Q: What makes this surface a hard one for a binder? The target is the Regulator of polyketide synthase expression from Streptococcus, perhaps only one domain of it, and the binder is a 64-residue minibinder.
Target: MTSKDQLQQLFPKGRISTSRSESEELQLPLSEGVWFTLSKEDLTERELGLVELLLGELTQESQHPWAHYFHGTGPIPQELTTLQVIHAHIWTVSDEDGRQAWLDMMTKLLPNLKAYYTTNGHDYTFVLEQSTLFDVREILGDTLSAMEFDFGLRMTLFLGQMWPEKVVGLWPKLVMAEQSIFANWRTHHHQSNLLTFSQLYLWAGQLYPVFKEGLAPLIVHQQLEKEILALWQEGAVLTKAAQSLYIHRNTLQYRLDKWYDWTGLQLKDLTDLAVCYMVIVDMNL
Starting design: RKSEEEIEEAAEEYMEAREELFQAAQEAADDDDDDDDGYGSFSPELREKVSQALEAYRRLLRLL

Computed backbone of the complex, before any changes:
Amino acid sequence: MTSKDQLQQLFPKGRISTSRSESEELQLPLSEGVWFTLSKEDLTERELGLVELLLGELTQESQHPWAHYFHGTGPIPQELTTLQVIHAHIWTVSDEDGRQAWLDMMTKLLPNLKAYYTTNGHDYTFVLEQSTLFDVREILGDTLSAMEFDFGLRMTLFLGQMWPEKVVGLWPKLVMAEQSIFANWRTHHHQSNLLTFSQLYLWAGQLYPVFKEGLAPLIVHQQLEKEILALWQEGAVLTKAAQSLYIHRNTLQYRLDKWYDWTGLQLKDLTDLAVCYMVIVDMNL
Amino acid sequence: RKSEEEIEEAAEEYMEAREELFQAAQEAADDDDDDDDGYGSFSPELREKVSQALEAYRRLLRLL
């Protein structure tokens, strides 16, 4: 991201605009719907060449329809019931044949994959229509080391959250926040790993308010606030939590199963439970 | 009002609490086996780290 002030100092005749301009101008994106706008006639040949190279890089990175959608510059390419994104970062790769073999293997391992793209050859986005019938964590967890060995790669995979259609209006912001927390995590950690959304949420999810904006409506819609609090209090012991709620354990189990089917989060798993608990507590802050 | 030194200390405590919570969550990842119905082993460490991270976060927010 380039600072408005830095651009203004480099190009004093530039201006901020919120609309697309005419063909005699160049527009550098600052944020969604906001551009730093330059007239071509105000640029030297060298400046024009450099700005056009930068714009070419930016527009090429955002040309995939799913990238346009997540960046807020295009419509959703395909309607999904439940979105999950896998974010992959390649630390090292021995050669391009290994990279291509890895991509082929990912496609075979993920029959629910709708698309993938990369912005720079090292950061890949895999778009899934997900359900709990495909245990992506197990599949990729079991195969990560073998893929690294067979294809000569070092990588970290971050399994984004299963986002139901209920929050489809937030999907672009949620996916971009997942990309951001993963990028932030990578500034502190350089090992090959398979990360879950819950692990990164516990690490720094509170710094990304859109995650709460995505999860809180789901918890409220299923009316699970008291159940999550009871499970947290009782150490995720189903029978004790049900007793404290004055309901049968089978009733509680049924509600946890519905939540899992909808979100992929297991409230009997202490890590997933902790995320949901933190969201509820943060809602009340 | 609080000094910049107090804000920096609170931010560092929050960052440390976050990292400890992440490590505890990774250690707990293989404990999702089926101790589910009559008895479960709660991870006091994970619960303690969540509480510490929340308290550190609240402290930081009050200073900002």

A: The site mixes greasy and polar groups. Target residues Trp185, Trp203, Trp232 and Tyr277 offer broad aromatic faces, with leucines such as Leu195, Leu202 and Leu270 around them. Scattered among these are His189, Asn193, Gln199 and Gln206, which lose out if they are buried without a hydrogen-bonding partner. A binder has to cover the greasy parts and still satisfy the polar ones. The starting design tries this with two helices joined by a loop. Its structures, and every verdict on binding below, come from a structure prediction model scoring the interface; none of it was measured in a laboratory.

Q: Start with F22V + A25I, both on helix 1. In the starting design, Phe22 packs against the target's Trp185, Leu195, Gln199 and Trp203, while Ala25 only grazes Gln199, Leu202 and Thr271. Up, down, or flat?

A: Down, and by a large margin in the prediction. The model no longer settles on a confident placement, so there are no new contacts to read. Valine probably fills the space between the tryptophans less well than phenylalanine, but the bulkier Ile25 could also be to blame, and the pair can't be separated. The starting design remains the working design.

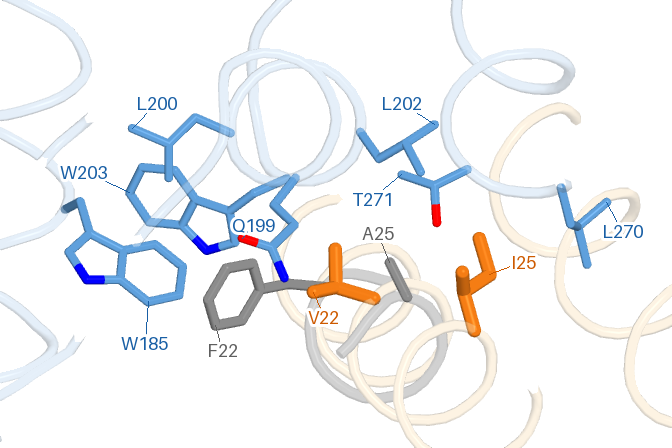
Close-up of F22V + A25I, with the old side chains gray, the new ones orange and target residues including Trp185, Gln199, Leu202 and Trp203 blue. Each close-up shows one of several predicted models, with close polar atoms joined by dashes; the text counts only contacts that most of the models share.

Q: Next, R47K on helix 2, where Arg47 lies against the target's Trp232. Is that mutation an upgrade?

A: No, more of a sidegrade: predicted binding is about the same. Lys47 still packs on Trp232 and also hydrogen-bonds that residue's backbone. Both side chains are long and positively charged, which likely explains why the swap costs so little. The working design keeps Arg47.

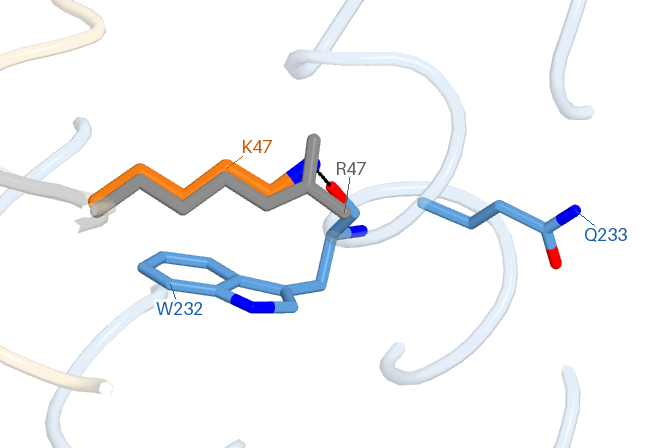
Close-up of R47K beside target residues Trp232 and Gln233.

Q: Back to Phe22, this time alone: F22D. Help me understand what it does to recognition of that Trp185, Leu195, Gln199 and Trp203 patch.

A: Recognition suffers badly, according to the model, and no confident pose emerges. Aspartate is small and negatively charged, so it presumably pays a price for leaving water and gives the tryptophans little in return. Here the mutation stands alone, so the loss belongs to it. The working design is unchanged.

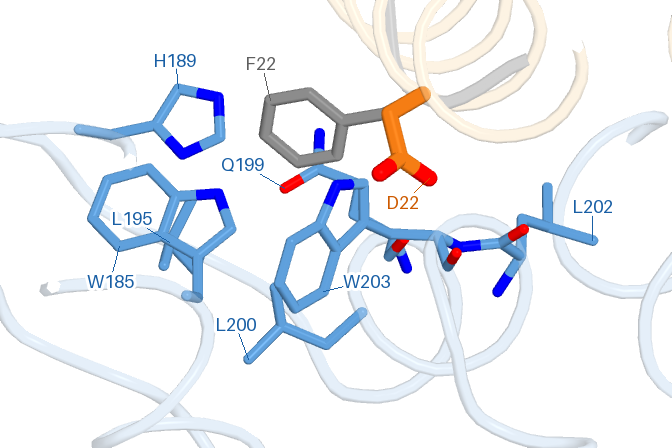
Close-up of F22D laid onto the earlier design's pose, near target residues Trp185, His189, Leu195, Gln199 and Trp203.

Q: Now L21R + L54F. Leu21, on helix 1, packs on the target's Leu202; Leu54, on helix 2, packs on Tyr277, Met278 and Val281. Does the pair bring about stronger binding than the working design?

A: No, binding is predicted to weaken greatly, again without a trustworthy pose. Placing a charged arginine against Leu202 is a plausible cause, though the larger Phe54 may contribute, and this design can't say which matters more. Neither mutation is carried forward.

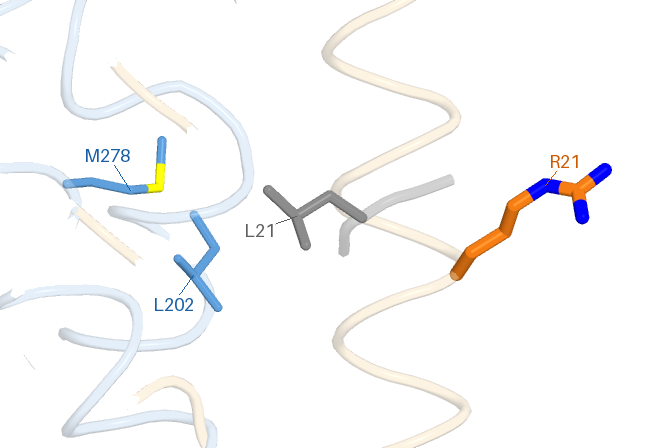
Close-up of L21R laid onto the earlier design's pose, near target residues Leu202 and Met278.

Q: Quick sanity check on E19L + Y57P: gain, loss, or wash? Glu19, on helix 1, hydrogen-bonds the target's His189 and Trp203. Tyr57, on helix 2, packs on Gln206 and Leu285.

A: Loss, and a large one by the model's reckoning, with no dependable contacts to report. Leucine can't replace glutamate's hydrogen bonds, and proline tends to disrupt a helix; either could be enough. The working design stays as it was.

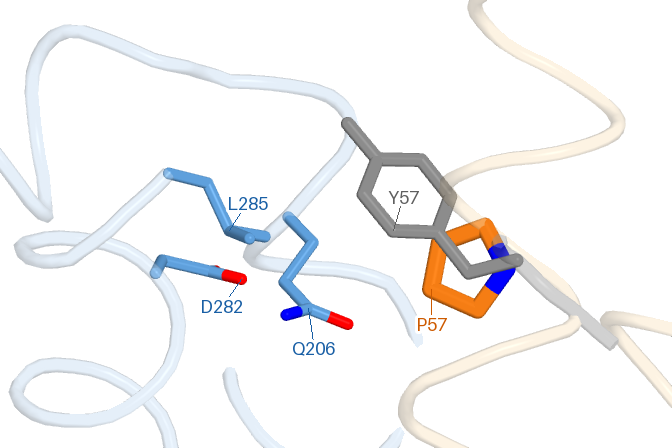
Close-up of Y57P near target residues Gln206, Asp282 and Leu285.

Q: L54K tests Leu54 by itself, against the same Tyr277, Met278 and Val281. Up, down, or flat?

A: Down, far down in the predicted ranking, and the pose is lost. The likely reason is that lysine's charge is a poor match for a mostly greasy patch. Since nothing else changes, this loss can be assigned to position 54. Leu54 stays in the working design.

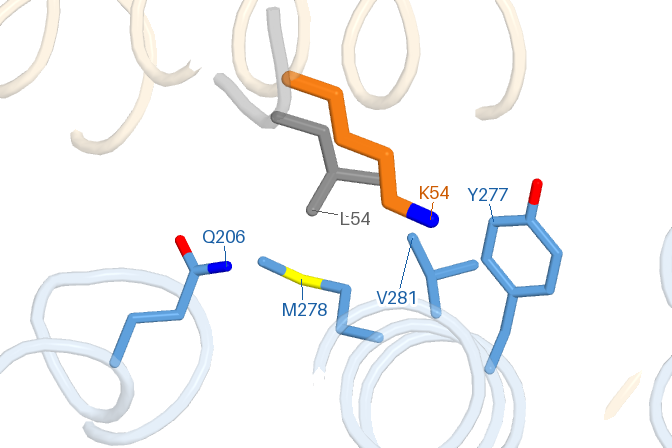
Close-up of L54K laid onto the earlier design's pose, near target residues Gln206, Tyr277, Met278 and Val281.

Q: Then L21Y + Y57E, touching two positions seen before: Leu21 against the target's Leu202, and Tyr57 against Gln206 and Leu285. An upgrade?

A: No, a downgrade, and the model expects a severe one. It offers no reliable pose. Glu57 swaps an aromatic ring for a negative charge beside Leu285, which may hurt, but Tyr21 is also bulkier than leucine and the two effects are tangled together. The working design doesn't change.

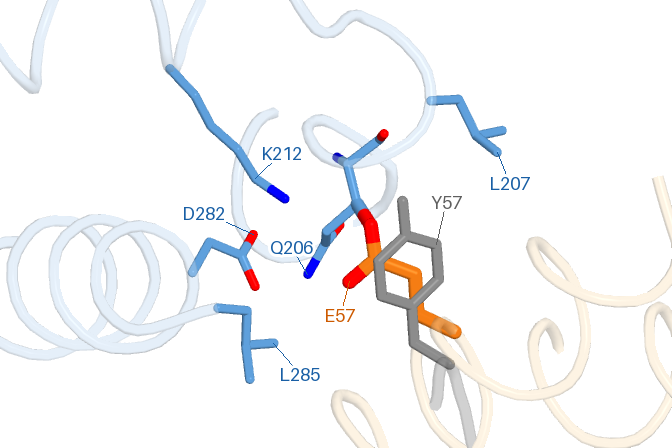
Close-up of Y57E near target residues Gln206, Leu207, Lys212, Asp282 and Leu285.

Q: What about F42Y + L54I? Phe42, in the loop, packs on the target's Gly235 and Leu270, and Leu54 sits on Tyr277, Met278 and Val281. How does recognition respond?

A: Recognition looks essentially the same in the prediction. Ile54 keeps all three of leucine's contacts, as one might expect from a side chain of equal size and greasiness. Tyr42 holds no steady contact with the target, yet the pair as a whole shows no clear penalty. The mutations are not adopted.

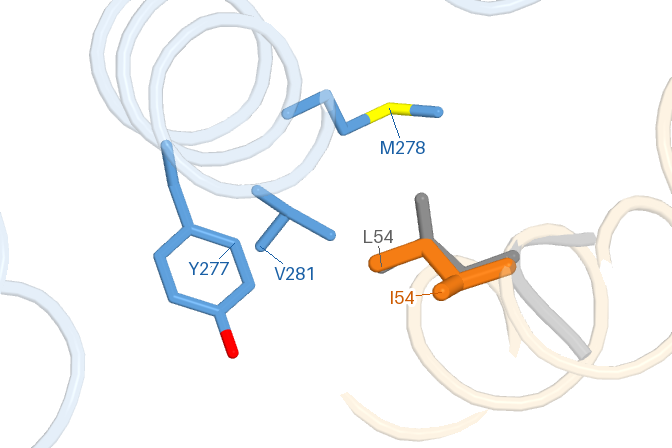
Close-up of L54I with the old binder laid onto the new pose, near target residues Tyr277, Met278 and Val281.

Q: M15A is different: Met15, on helix 1, has no steady contact with the target at all. Does changing it bring about stronger binding than the working design?

A: Yes, stronger binding is predicted, a plain improvement. Ala15 doesn't touch the target either. The one new contact is elsewhere, where the binder's Gln26 now hydrogen-bonds the target's Asn193. How a change at position 15 leads to that, the contacts don't show. M15A becomes the working design.

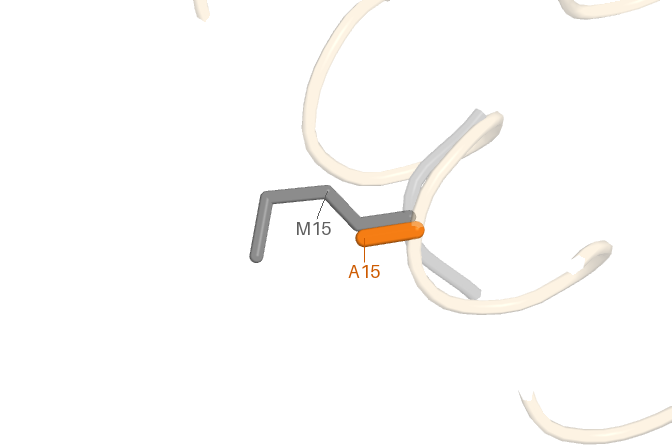
Close-up of M15A, where no target residue is close enough to be drawn.

Q: On that new background, R18L + F42Y: gain, loss, or wash? Arg18, on helix 1, hydrogen-bonds the backbone of the target's Trp203 and packs on Trp203 and Ala204. Phe42 now packs on Trp232, Gly235 and Leu270.

A: Loss, a heavy one by prediction, with no confident pose. Leucine can't make arginine's hydrogen bond to Trp203. F42Y was level when paired with L54I, so suspicion leans toward R18L, but the background has changed and neither mutation is tested alone. The M15A design remains the working design.

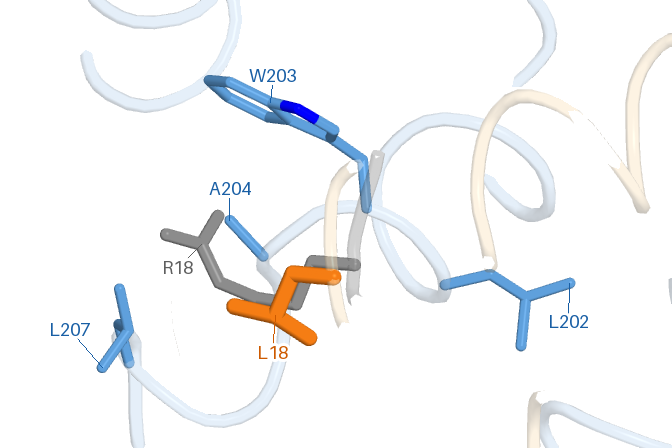
Close-up of R18L near target residues Leu202, Trp203, Ala204 and Leu207.

Q: F22L + L46Y returns to Phe22 on its Trp185, Leu195, Gln199 and Trp203 patch, and adds Leu46, on helix 2, which packs on the target's Leu270. Up, down, or flat?

A: Down, and again the predicted drop is large. This time there are contacts to inspect. Leu22 still packs on Trp185, Gln199 and Trp203 but loses Leu195. Tyr46 keeps Leu270 and adds a hydrogen bond to its backbone. Elsewhere, Gln26 loses its hydrogen bonds to Asn193 and Gln199. Leucine's lack of an aromatic ring may matter among tryptophans, though the pairing leaves that unproven. The working design stands.

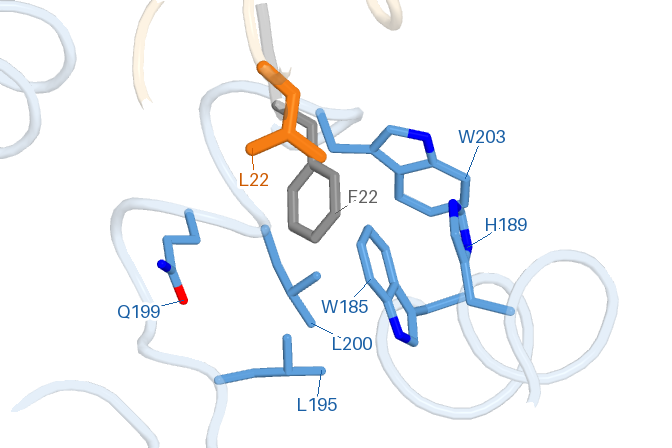
Close-up of F22L near target residues Trp185, His189, Leu195, Gln199 and Trp203.

Q: Q26M + A53V gives up Gln26's hydrogen bonds to the target's Asn193 and Gln199, on helix 1, and enlarges Ala53, a helix 2 residue with no steady contact. Is it an upgrade?

A: Yes, an upgrade, with plainly better predicted binding. Met26 packs on Leu195 and Gln199, while Val53 lightly touches Gln206 and Met278. Arg18 no longer packs on Ala204. Greasy contact with Leu195 may repay the lost hydrogen bonds, but the credit can't be divided between the two mutations. Both enter the working design, alongside M15A.

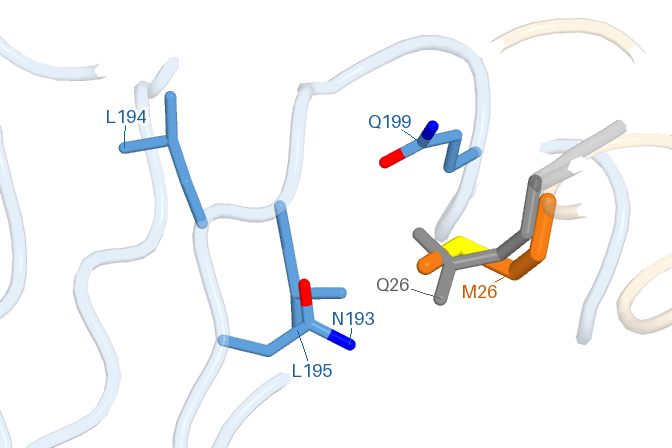
Close-up of Q26M near target residues Asn193, Leu194, Leu195 and Gln199.

Q: Now L54N. In the current working design, Leu54 packs on the target's Met278 and Val281. What happens to recognition with a polar side chain there?

A: It looks essentially unchanged in the model. Asn54 gives up that packing and hydrogen-bonds Gln206 instead, so one kind of contact may be paying for the other. Asparagine is polar but uncharged, unlike the lysine that failed here on the starting background. Leu54 is kept.

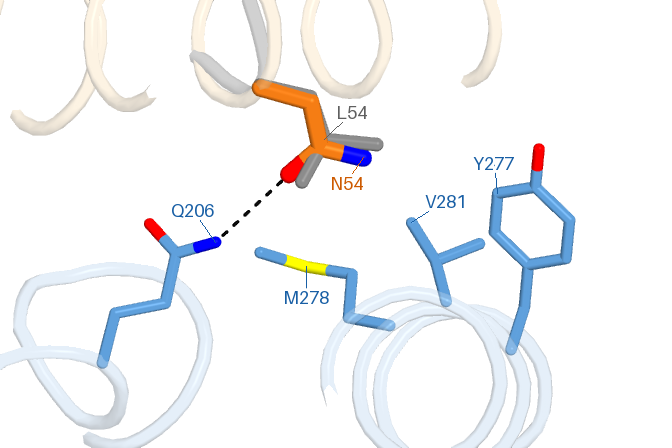
Close-up of L54N with the old binder laid onto the new pose, near target residues Gln206, Tyr277, Met278 and Val281.

Q: Last, Y14H + Y57H. Tyr14, on helix 1, hydrogen-bonds the target's Gln206 and packs on Leu207; Tyr57 packs on Gln206 and Leu285. Stronger binding than the working design?

A: No; predicted binding matches the reference. His14 keeps the hydrogen bond to Gln206 but drops Leu207. His57 packs on Gln206 and hydrogen-bonds it, but loses Leu285. Arg18 picks up packing on Ala204 and Leu207. Histidine is also an aromatic ring that can hydrogen-bond, which probably softens the exchange. The tyrosines stay.

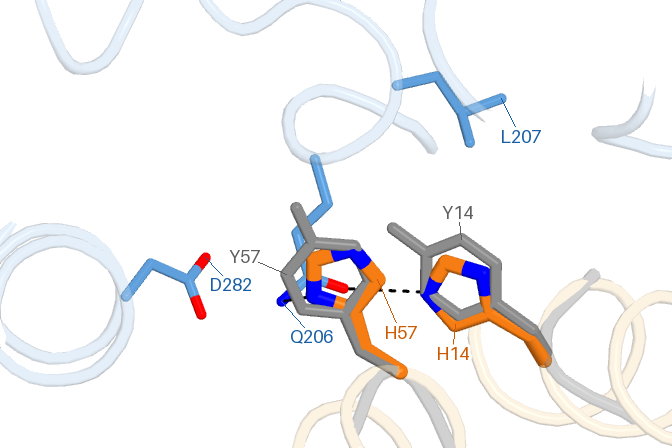
Close-up of Y14H + Y57H with the old binder laid onto the new pose, near target residues Gln206, Leu207 and Asp282.

Q: So which design finishes as the best?

A: The one carrying M15A, Q26M and A53V. It is predicted to bind far better than the starting design, with a confident modelled interface, though whether it binds in reality is unknown.
Final design: RKSEEEIEEAAEEYAEAREELFQAAMEAADDDDDDDDGYGSFSPELREKVSQVLEAYRRLLRLL

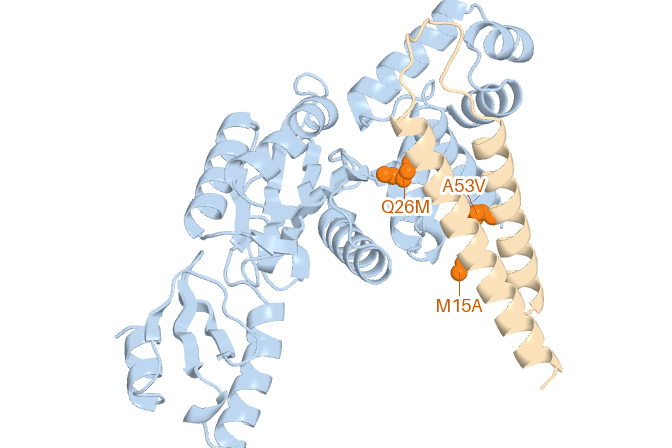
The whole final complex, target pale blue and binder pale orange, with the side chains that differ from the start shown as orange spheres.

Q: What, then, does this target want from a binder?

A: The predictions favor a large aromatic at position 22, set among Trp185, Leu195 and Trp203. Aspartate fails there alone, and valine and leucine fail in pairs. Position 26 seems to suit a greasy methionine near Leu195, though that rests on a joint change with A53V. Position 54 accepts leucine, probably isoleucine, and even asparagine, but not lysine.

Around the polar groups, the safer course is to keep Glu19 for His189 and Trp203, and Arg18 for the Trp203 backbone; replacements at both failed, but only in pairs. Position 47 wants a long, positively charged side chain over Trp232. Positions 14 and 57 appear to tolerate tyrosine or histidine near Gln206, while proline and glutamate at 57 appear only in failed pairs. Leu21 is best left alone on similar evidence. Finally, M15A is a reminder that a residue with no target contact can still shift the prediction.